The target was a response regulator from a Sphingobacteriaceae bacterium, possibly a single domain of the full protein.

Target sequence: MRKILVIDDDTGVLELVEEILNYEGYQVVPLTFCQDILLTISQYDPALIIMDYFLNGINGGALCQLIKQTDATAHLPVLLYSAYPDIKRDLDHFGCDAFLAKPFDITELTQTVSTLLQMNADFLI

The starting design was a 64-residue minibinder: SERERRKRALLRRLIELALRGDVEGLKRLLDEIERDPSIIPEDKEFFRHIFRYLVEGHERKVNQ

Computed backbone of the complex, before any changes:
Amino acid sequence: MRKILVIDDDTGVLELVEEILNYEGYQVVPLTFCQDILLTISQYDPALIIMDYFLNGINGGALCQLIKQTDATAHLPVLLYSAYPDIKRDLDHFGCDAFLAKPFDITELTQTVSTLLQMNADFLI
Amino acid sequence: SERERRKRALLRRLIELALRGDVEGLKRLLDEIERDPSIIPEDKEFFRHIFRYLVEGHERKVNQ
């Protein structure tokens, strides 16, 4: 079963996203906080990472950069979402595979997740 | 717990309605939650937050 790591300090949104993805048949690892993203990835072995751009004062874009610059994790698709649409200008710098504005449309979320998980499956061939 | 099971069941019903684009069904379900005295105020506030979130996300997509 493919695991999706979801990191968001808004517990209501986190519960919503977890239930949406569970309804679609995915296993979710929900975190309100993450001190060491590379260790967390090693621990849970996710197929997809969904992160809020602002995580308890930490820049989720910078975490995305770290993931993509690390050989062991660079293949993992990363979805950033944010209430701050102005960050779209900086997406090329972060290297994320997709971006959603919050509040997101539920169908946009499920379609984006499905697409990103297909990208990962193609990599593992 | 009974409270947590009920909260998850209501959340799943909201998600099912949202996936169908049934905004009127979302409104009816929120009204049902608001009127139910067995649901504690914290959970009603959670569902208000989720409802606004689902409706605003839908409306943003329609306006694109």
């Amino acid at each position: 079963m493919r695991k999706i790591l979801v990191i968001d300090d808004d517990t209501g949104v986190l519960e919503l996203v977890e239930e949406i993805l569970n309804y679609e048949g995915y296993q979710v690892v929900p975190l309100t906080f993450c001190q060491d993203i590379l260790l967390t990835i090693s621990q849970y072995d996710p197929a997809l990472i969904i992160m809020d751009y602002f995580l308890n004062g930490i820049n989720g874009g910078a975490l995305c950069q770290l993931i993509k610059q690390t050989d062991a994790t660079a293949h993992l698709p990363v979805l950033l979402y944010s209430a701050y649409p102005d960050i779209k200008r900086d997406l090329d710098h972060f290297g994320c595979d997709a971006f959603l504005a919050k509040p997101f449309d539920i169908t946009e979320l499920t379609q984006t997740v499905s697409t990103l998980l297909q990208m990962n499956a193609d990599f593992l061939i | 717990s009974e409270r947590e099971r009920r909260k998850r069941a209501l959340l799943r019903r909201l998600i099912e309605l949202a996936l169908r684009g049934d905004v009127e069904g979302l409104k009816r379900l929120l009204d049902e939650i608001e009127r139910d005295p067995s649901i504690i105020p914290e959970d009603k506030e959670f569902f208000r937050h989720i409802f606004r979130y689902l409706v605003e996300g839908h409306e943003r997509k329609v306006n694109q």

The site on the target combined helical residues (G12, V13, E15, L16, E19, I20, Y23, I106 and T107) with A101 in a strand and with D10 and K102 to D105 in loops. The binder faced it with helices 1 and 3. All structures and outcomes described here were computed from models of the interface rather than measured. Each round modified the template, meaning the best design up to that point.

## Round 1: I15L

Binder I15, in helix 1, packed against target L16, E19, I20 and I106. With I15L, predicted affinity fell. The leucine reached target Y23 but lost L16, and target I106 exchanged its contact with binder A18 for one with L54. The branching of isoleucine probably fitted this surface better. The starting design remained the template.

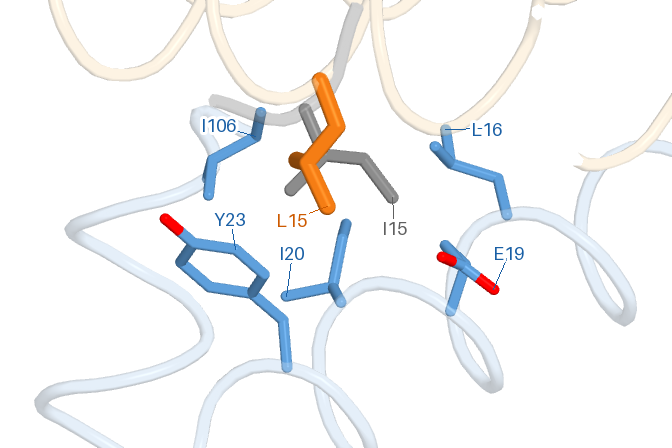
I15L beside target L16, E19, I20, Y23 and I106, with the old side chain gray, the new one orange and target residues blue. These views use one predicted model apiece and draw its polar contacts as dashes; the description keeps to bonds found in a majority of the models.

## Round 2: Y53F

Y53F removed the hydroxyl from a ring in binder helix 3 that lay against target V13, L16, K102, P103 and F104. Computed binding went up sharply. Phenylalanine touched the same residues, so the contacts alone did not explain the gain. A plausible reason was that this largely nonpolar pocket offered little compensation for burying a hydroxyl. The variant became the template.

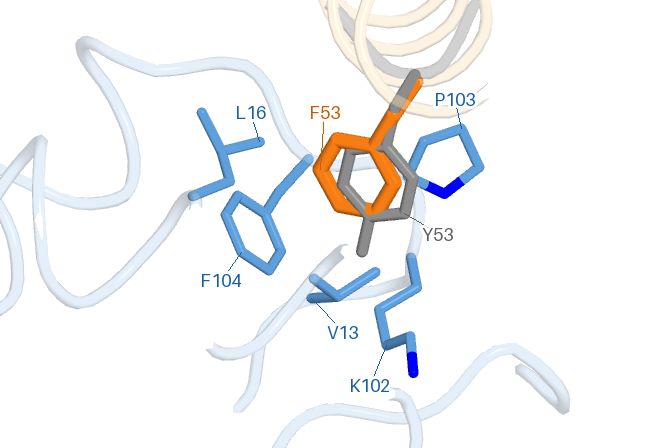
Y53F with target V13, L16, K102, P103 and F104.

## Round 3: I50L, G57S, R60Q

In binder helix 3, I50 rested on target G12 and L16, G57 grazed P103 to D105, and R60 hydrogen-bonded to the K102 backbone. Together, I50L, G57S and R60Q ranked far worse.

L50 kept its partners, S57 met target P103 and hydrogen-bonded to the backbone of F104 and D105, and Q60 lay on P103. Binder H49 and L54 picked up target D10 and I106, but L11 and L54 lost target L16, and I15 lost I106. Looser hydrophobic packing may have outweighed the new bonds, though no single substitution could be blamed. None was kept.

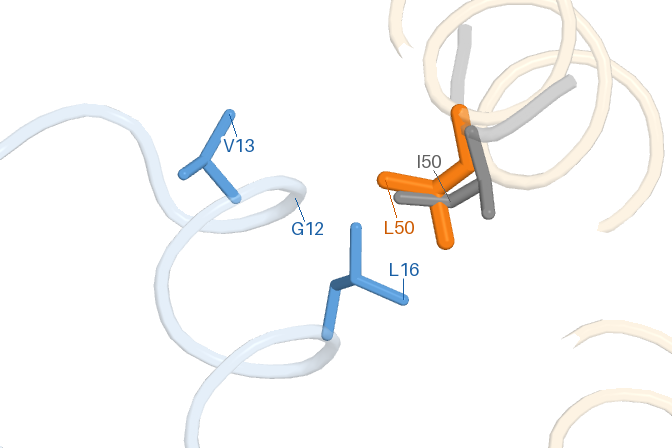
I50L with target G12, V13 and L16.

## Round 4: F46Y, L54R, G57A

These substitutions also fell in binder helix 3, where F46 covered target G12 and E15, L54 touched L16, and G57 skimmed P103 to D105. Predicted affinity dropped steeply, and the set was discarded. The binder could not be placed reliably, leaving the new contacts unknown. A charged arginine facing target L16 was a plausible cause, but its effect was not isolated.

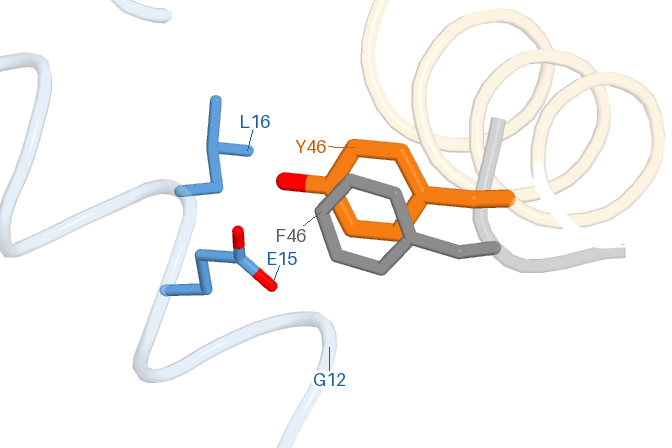
F46Y with target G12, E15 and L16.

## Round 5: E45A

Binder E45, in helix 3, had no lasting contact with the target. E45A left computed binding essentially level. Alanine made no stable contact either, consistent with a position outside the interface. The template kept E45.

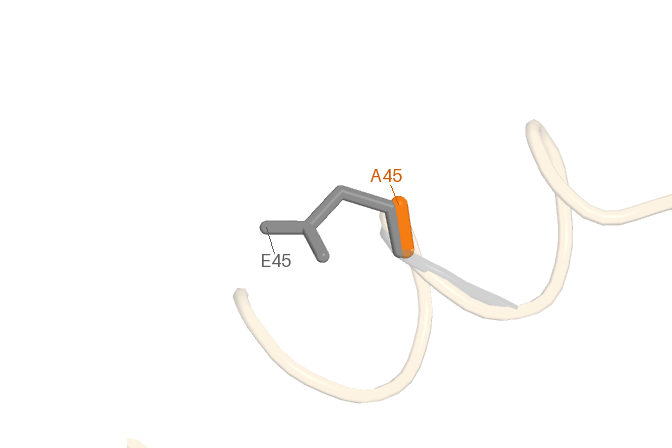
E45A, with no target residue near enough to be drawn.

## Round 6: K7G, R12E, F53L

In binder helix 1, K7 formed a salt bridge with target E15, while R12 paired with E19 and leaned on Y23. F53 filled the pocket between target V13, L16 and K102 to F104. The combination of K7G, R12E and F53L was predicted to diminish binding greatly. No dependable model of the complex emerged. Removing the salt bridges, placing an acid near target E19 and losing the ring could each have contributed. The template stood.

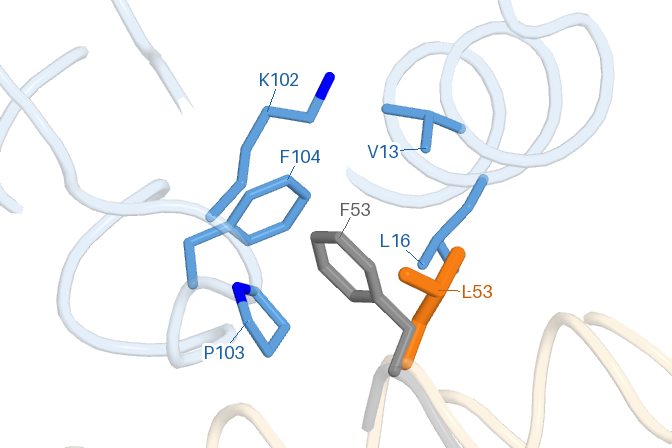
F53L with target V13, L16, K102, P103 and F104.

## Round 7: R12Q, I50L, F53L

This round altered binder R12, which engaged target E19 and Y23, along with I50, which lay on G12 and L16, and the pocket residue F53. The design ranked much worse and was dropped. Its position on the target was uncertain. Sharing F53L with round 6 suggested that leucine filled the pocket poorly, although other substitutions accompanied it both times.

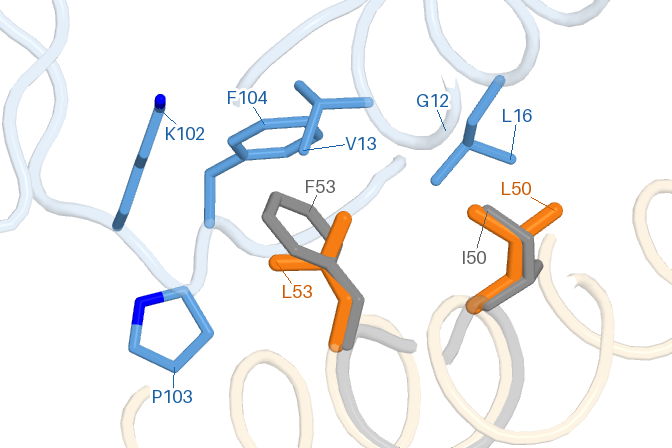
F53L and I50L with target G12, V13, L16, K102, P103 and F104.

## Round 8: H58Y, R60Y, K61D

Near the end of binder helix 3, H58 brushed target D105 and R60 bonded to the K102 backbone. K61 packed on target D105 and E108, with a salt bridge to D105 and a hydrogen bond to T107. With H58Y, R60Y and K61D, computed binding went down substantially.

Neither tyrosine found a steady partner, D61 sat close to the like-charged target D105, and target I106 traded binder I15 for L54. Repulsion and lost polar bonds probably both mattered, but could not be separated. The template was retained.

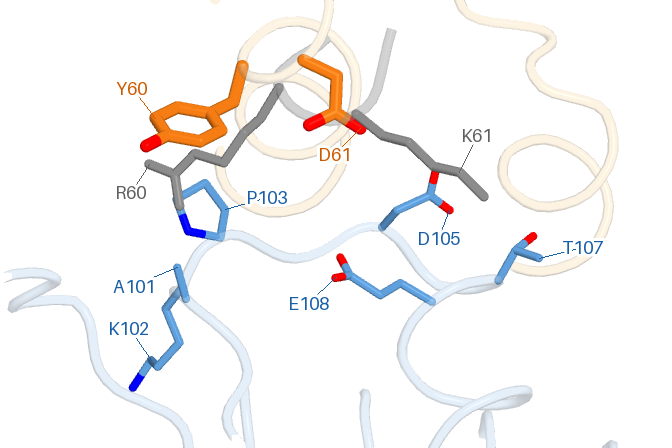
K61D and R60Y with target A101, K102, P103, D105, T107 and E108.

## Round 9: H49Q

Binder H49, in helix 3, hydrogen-bonded to target D10 and touched G12. Predicted affinity hardly moved with H49Q. The glutamine held no consistent contact, and binder I50 lost target G12, so these interactions apparently contributed little. The substitution was not adopted in this round.

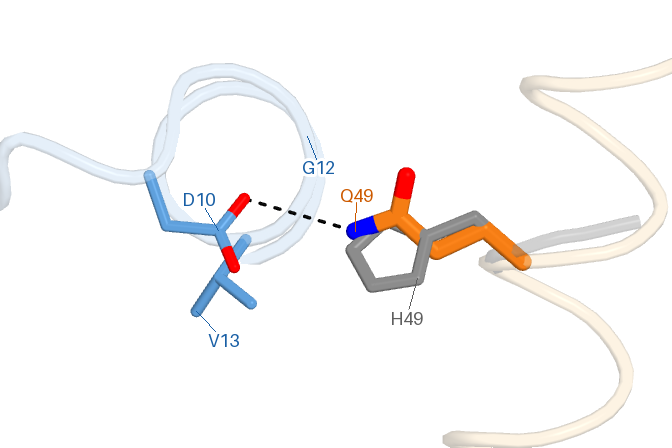
H49Q with target D10, G12 and V13.

## Round 10: F53N

F53N put a small amide in place of the binder ring that packed on target V13, L16 and K102 to F104. This single substitution was predicted to diminish binding severely, and no trustworthy binding arrangement was found. Asparagine probably left the pocket underfilled while bringing polar atoms against hydrophobic side chains. F53 stayed.

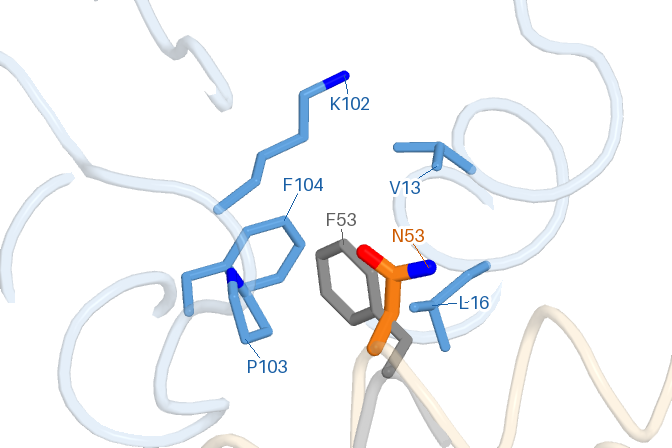
F53N with target V13, L16, K102, P103 and F104.

## Round 11: F46N

Binder F46 lay across target G12 and E15. The F46N variant ranked about level with the template. Asparagine hydrogen-bonded to target E15, while binder L11 and H49 gained packing on target E15 and D10, respectively. Polar contact seemed able to replace the ring at this edge of the site. The template was unchanged.

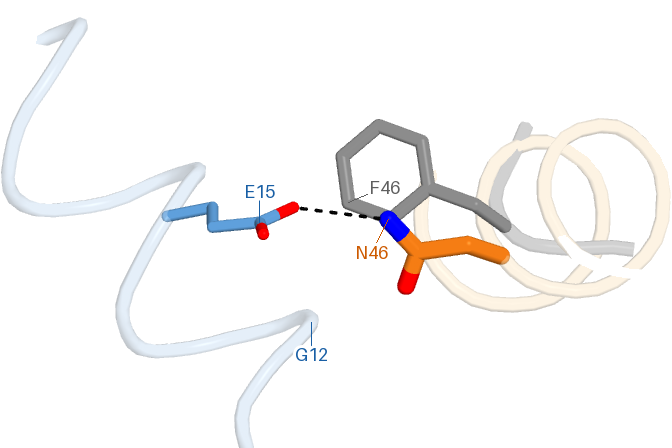
F46N with target G12 and E15.

## Round 12: H49R, F53A, R60A

Along binder helix 3, H49 contacted target D10 and G12, F53 occupied the pocket, and R60 bonded to the target K102 backbone. Predicted affinity fell heavily with H49R, F53A and R60A, and the models gave no reliable placement. Given round 10, losing the ring was the likeliest cause, although the other substitutions may have added to it. All were set aside.

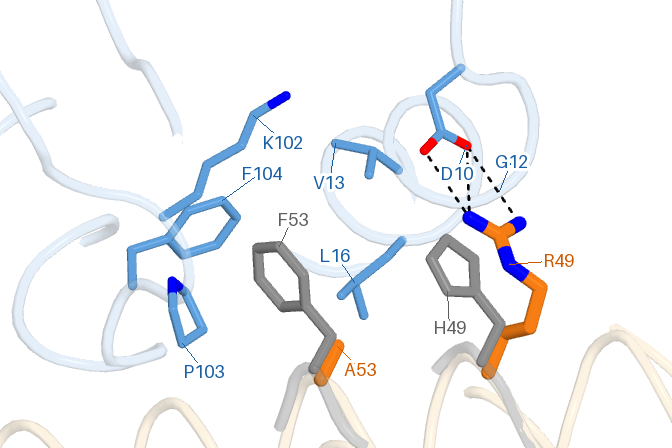
F53A and H49R with target D10, G12, V13, L16, K102, P103 and F104.

## Round 13: E56Q

Binder E56, in helix 3, rested against target P103. E56Q made no appreciable difference to computed binding. The similarly shaped glutamine kept that contact, suggesting that the charge was unimportant. The template kept E56.

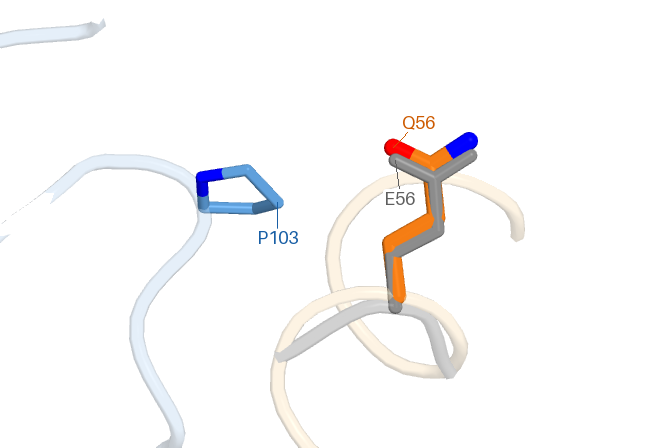
E56Q with target P103.

## Round 14: H49Q, G57A, R60K

In the template, H49 bonded to target D10 and touched G12, G57 only just reached P103 to D105, and R60 bonded to the K102 backbone. Together, H49Q, G57A and R60K were predicted to boost binding.

Q49 hydrogen-bonded to target D10, A57 packed on P103 and F104, and K60 bonded to the backbone of A101 and P103. Target I106 gained binder L54 and lost A18, while binder I50 and E56 lost target G12 and P103, respectively. Because H49Q alone had been neutral, the gain probably involved the added methyl, the lysine's bonds, or both. G57A had also appeared in round 4, where accompanying substitutions may have masked any benefit. This design became the template.

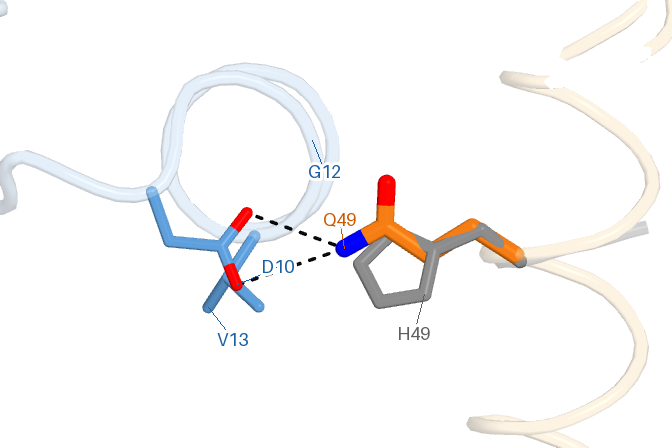
H49Q with target D10, G12 and V13.

## Round 15: F53S

In the new template, F53 still sat against target V13, L16 and K102 to F104. With F53S, the design ranked far worse and could not be positioned with confidence. Like asparagine, serine was presumably too small and polar for the pocket. The substitution was rejected.

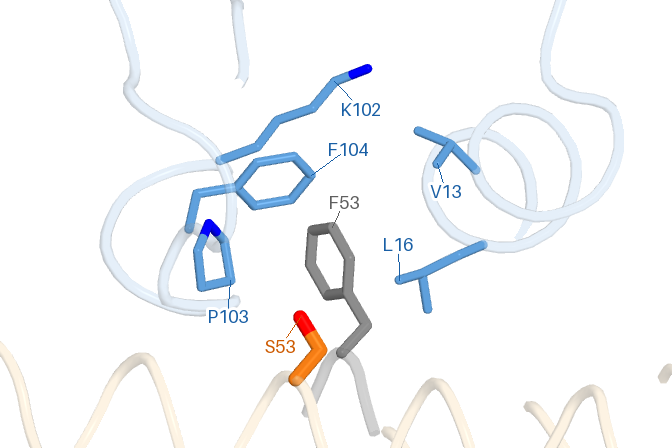
F53S with target V13, L16, K102, P103 and F104.

## Round 16: R12F

Binder R12 packed on target Y23, without the salt bridge to E19 seen in earlier templates. R12F lowered predicted affinity. Phenylalanine also touched target Y23, but binder E16 no longer did. The rigid ring may have disturbed that packing, or a positive charge may still have helped near target E19. R12 was kept.

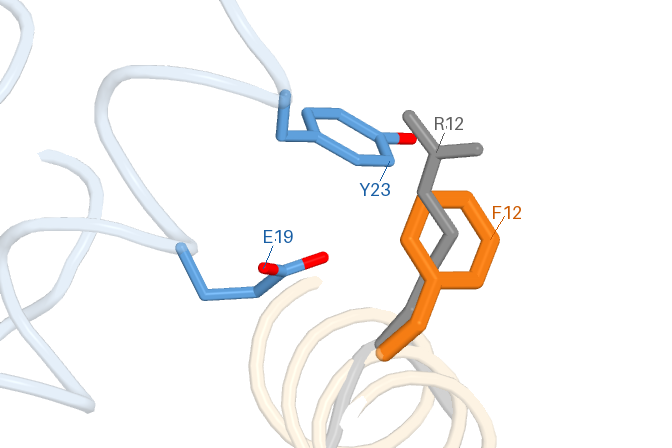
R12F with target E19 and Y23.

## What the predictions favored

The best design overall came from round 14 and carried H49Q, Y53F, G57A and R60K. It ranked far better than the starting design, and its interface was predicted with confidence.

Final sequence: SERERRKRALLRRLIELALRGDVEGLKRLLDEIERDPSIIPEDKEFFRQIFRFLVEAHEKKVNQ

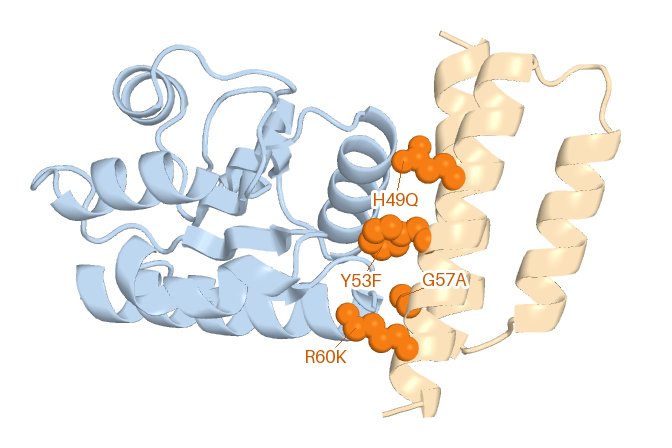
The final complex, with the target pale blue, the binder pale orange and side chains that differ from the start shown as orange spheres.

Above all, the predictions favored phenylalanine at binder position 53, in the pocket formed by target V13, L16 and K102 to F104. Tyrosine ranked well below it, as did every design with a nonaromatic residue there. Binder L11, I15, L19, I50 and L54 extended the hydrophobic interface across target L16, I20, Y23 and I106, with isoleucine preferred to leucine at position 15.

Around this core, the favored design placed a small nonpolar A57 against the target loop and K60 on its backbone, although their contributions were not separated. Binder K7 and K61 paired with target E15 and D105, and arginine was preferred to phenylalanine at position 12, beside target Y23. Binder positions 45, 46, 49 and 56 tolerated the single substitutions tried. The clearest thing to avoid was a small polar residue at position 53. On the weaker evidence of combined substitutions, the predictions also disfavored acids at binder positions 12 and 61, arginine at 54 and leucine at 50.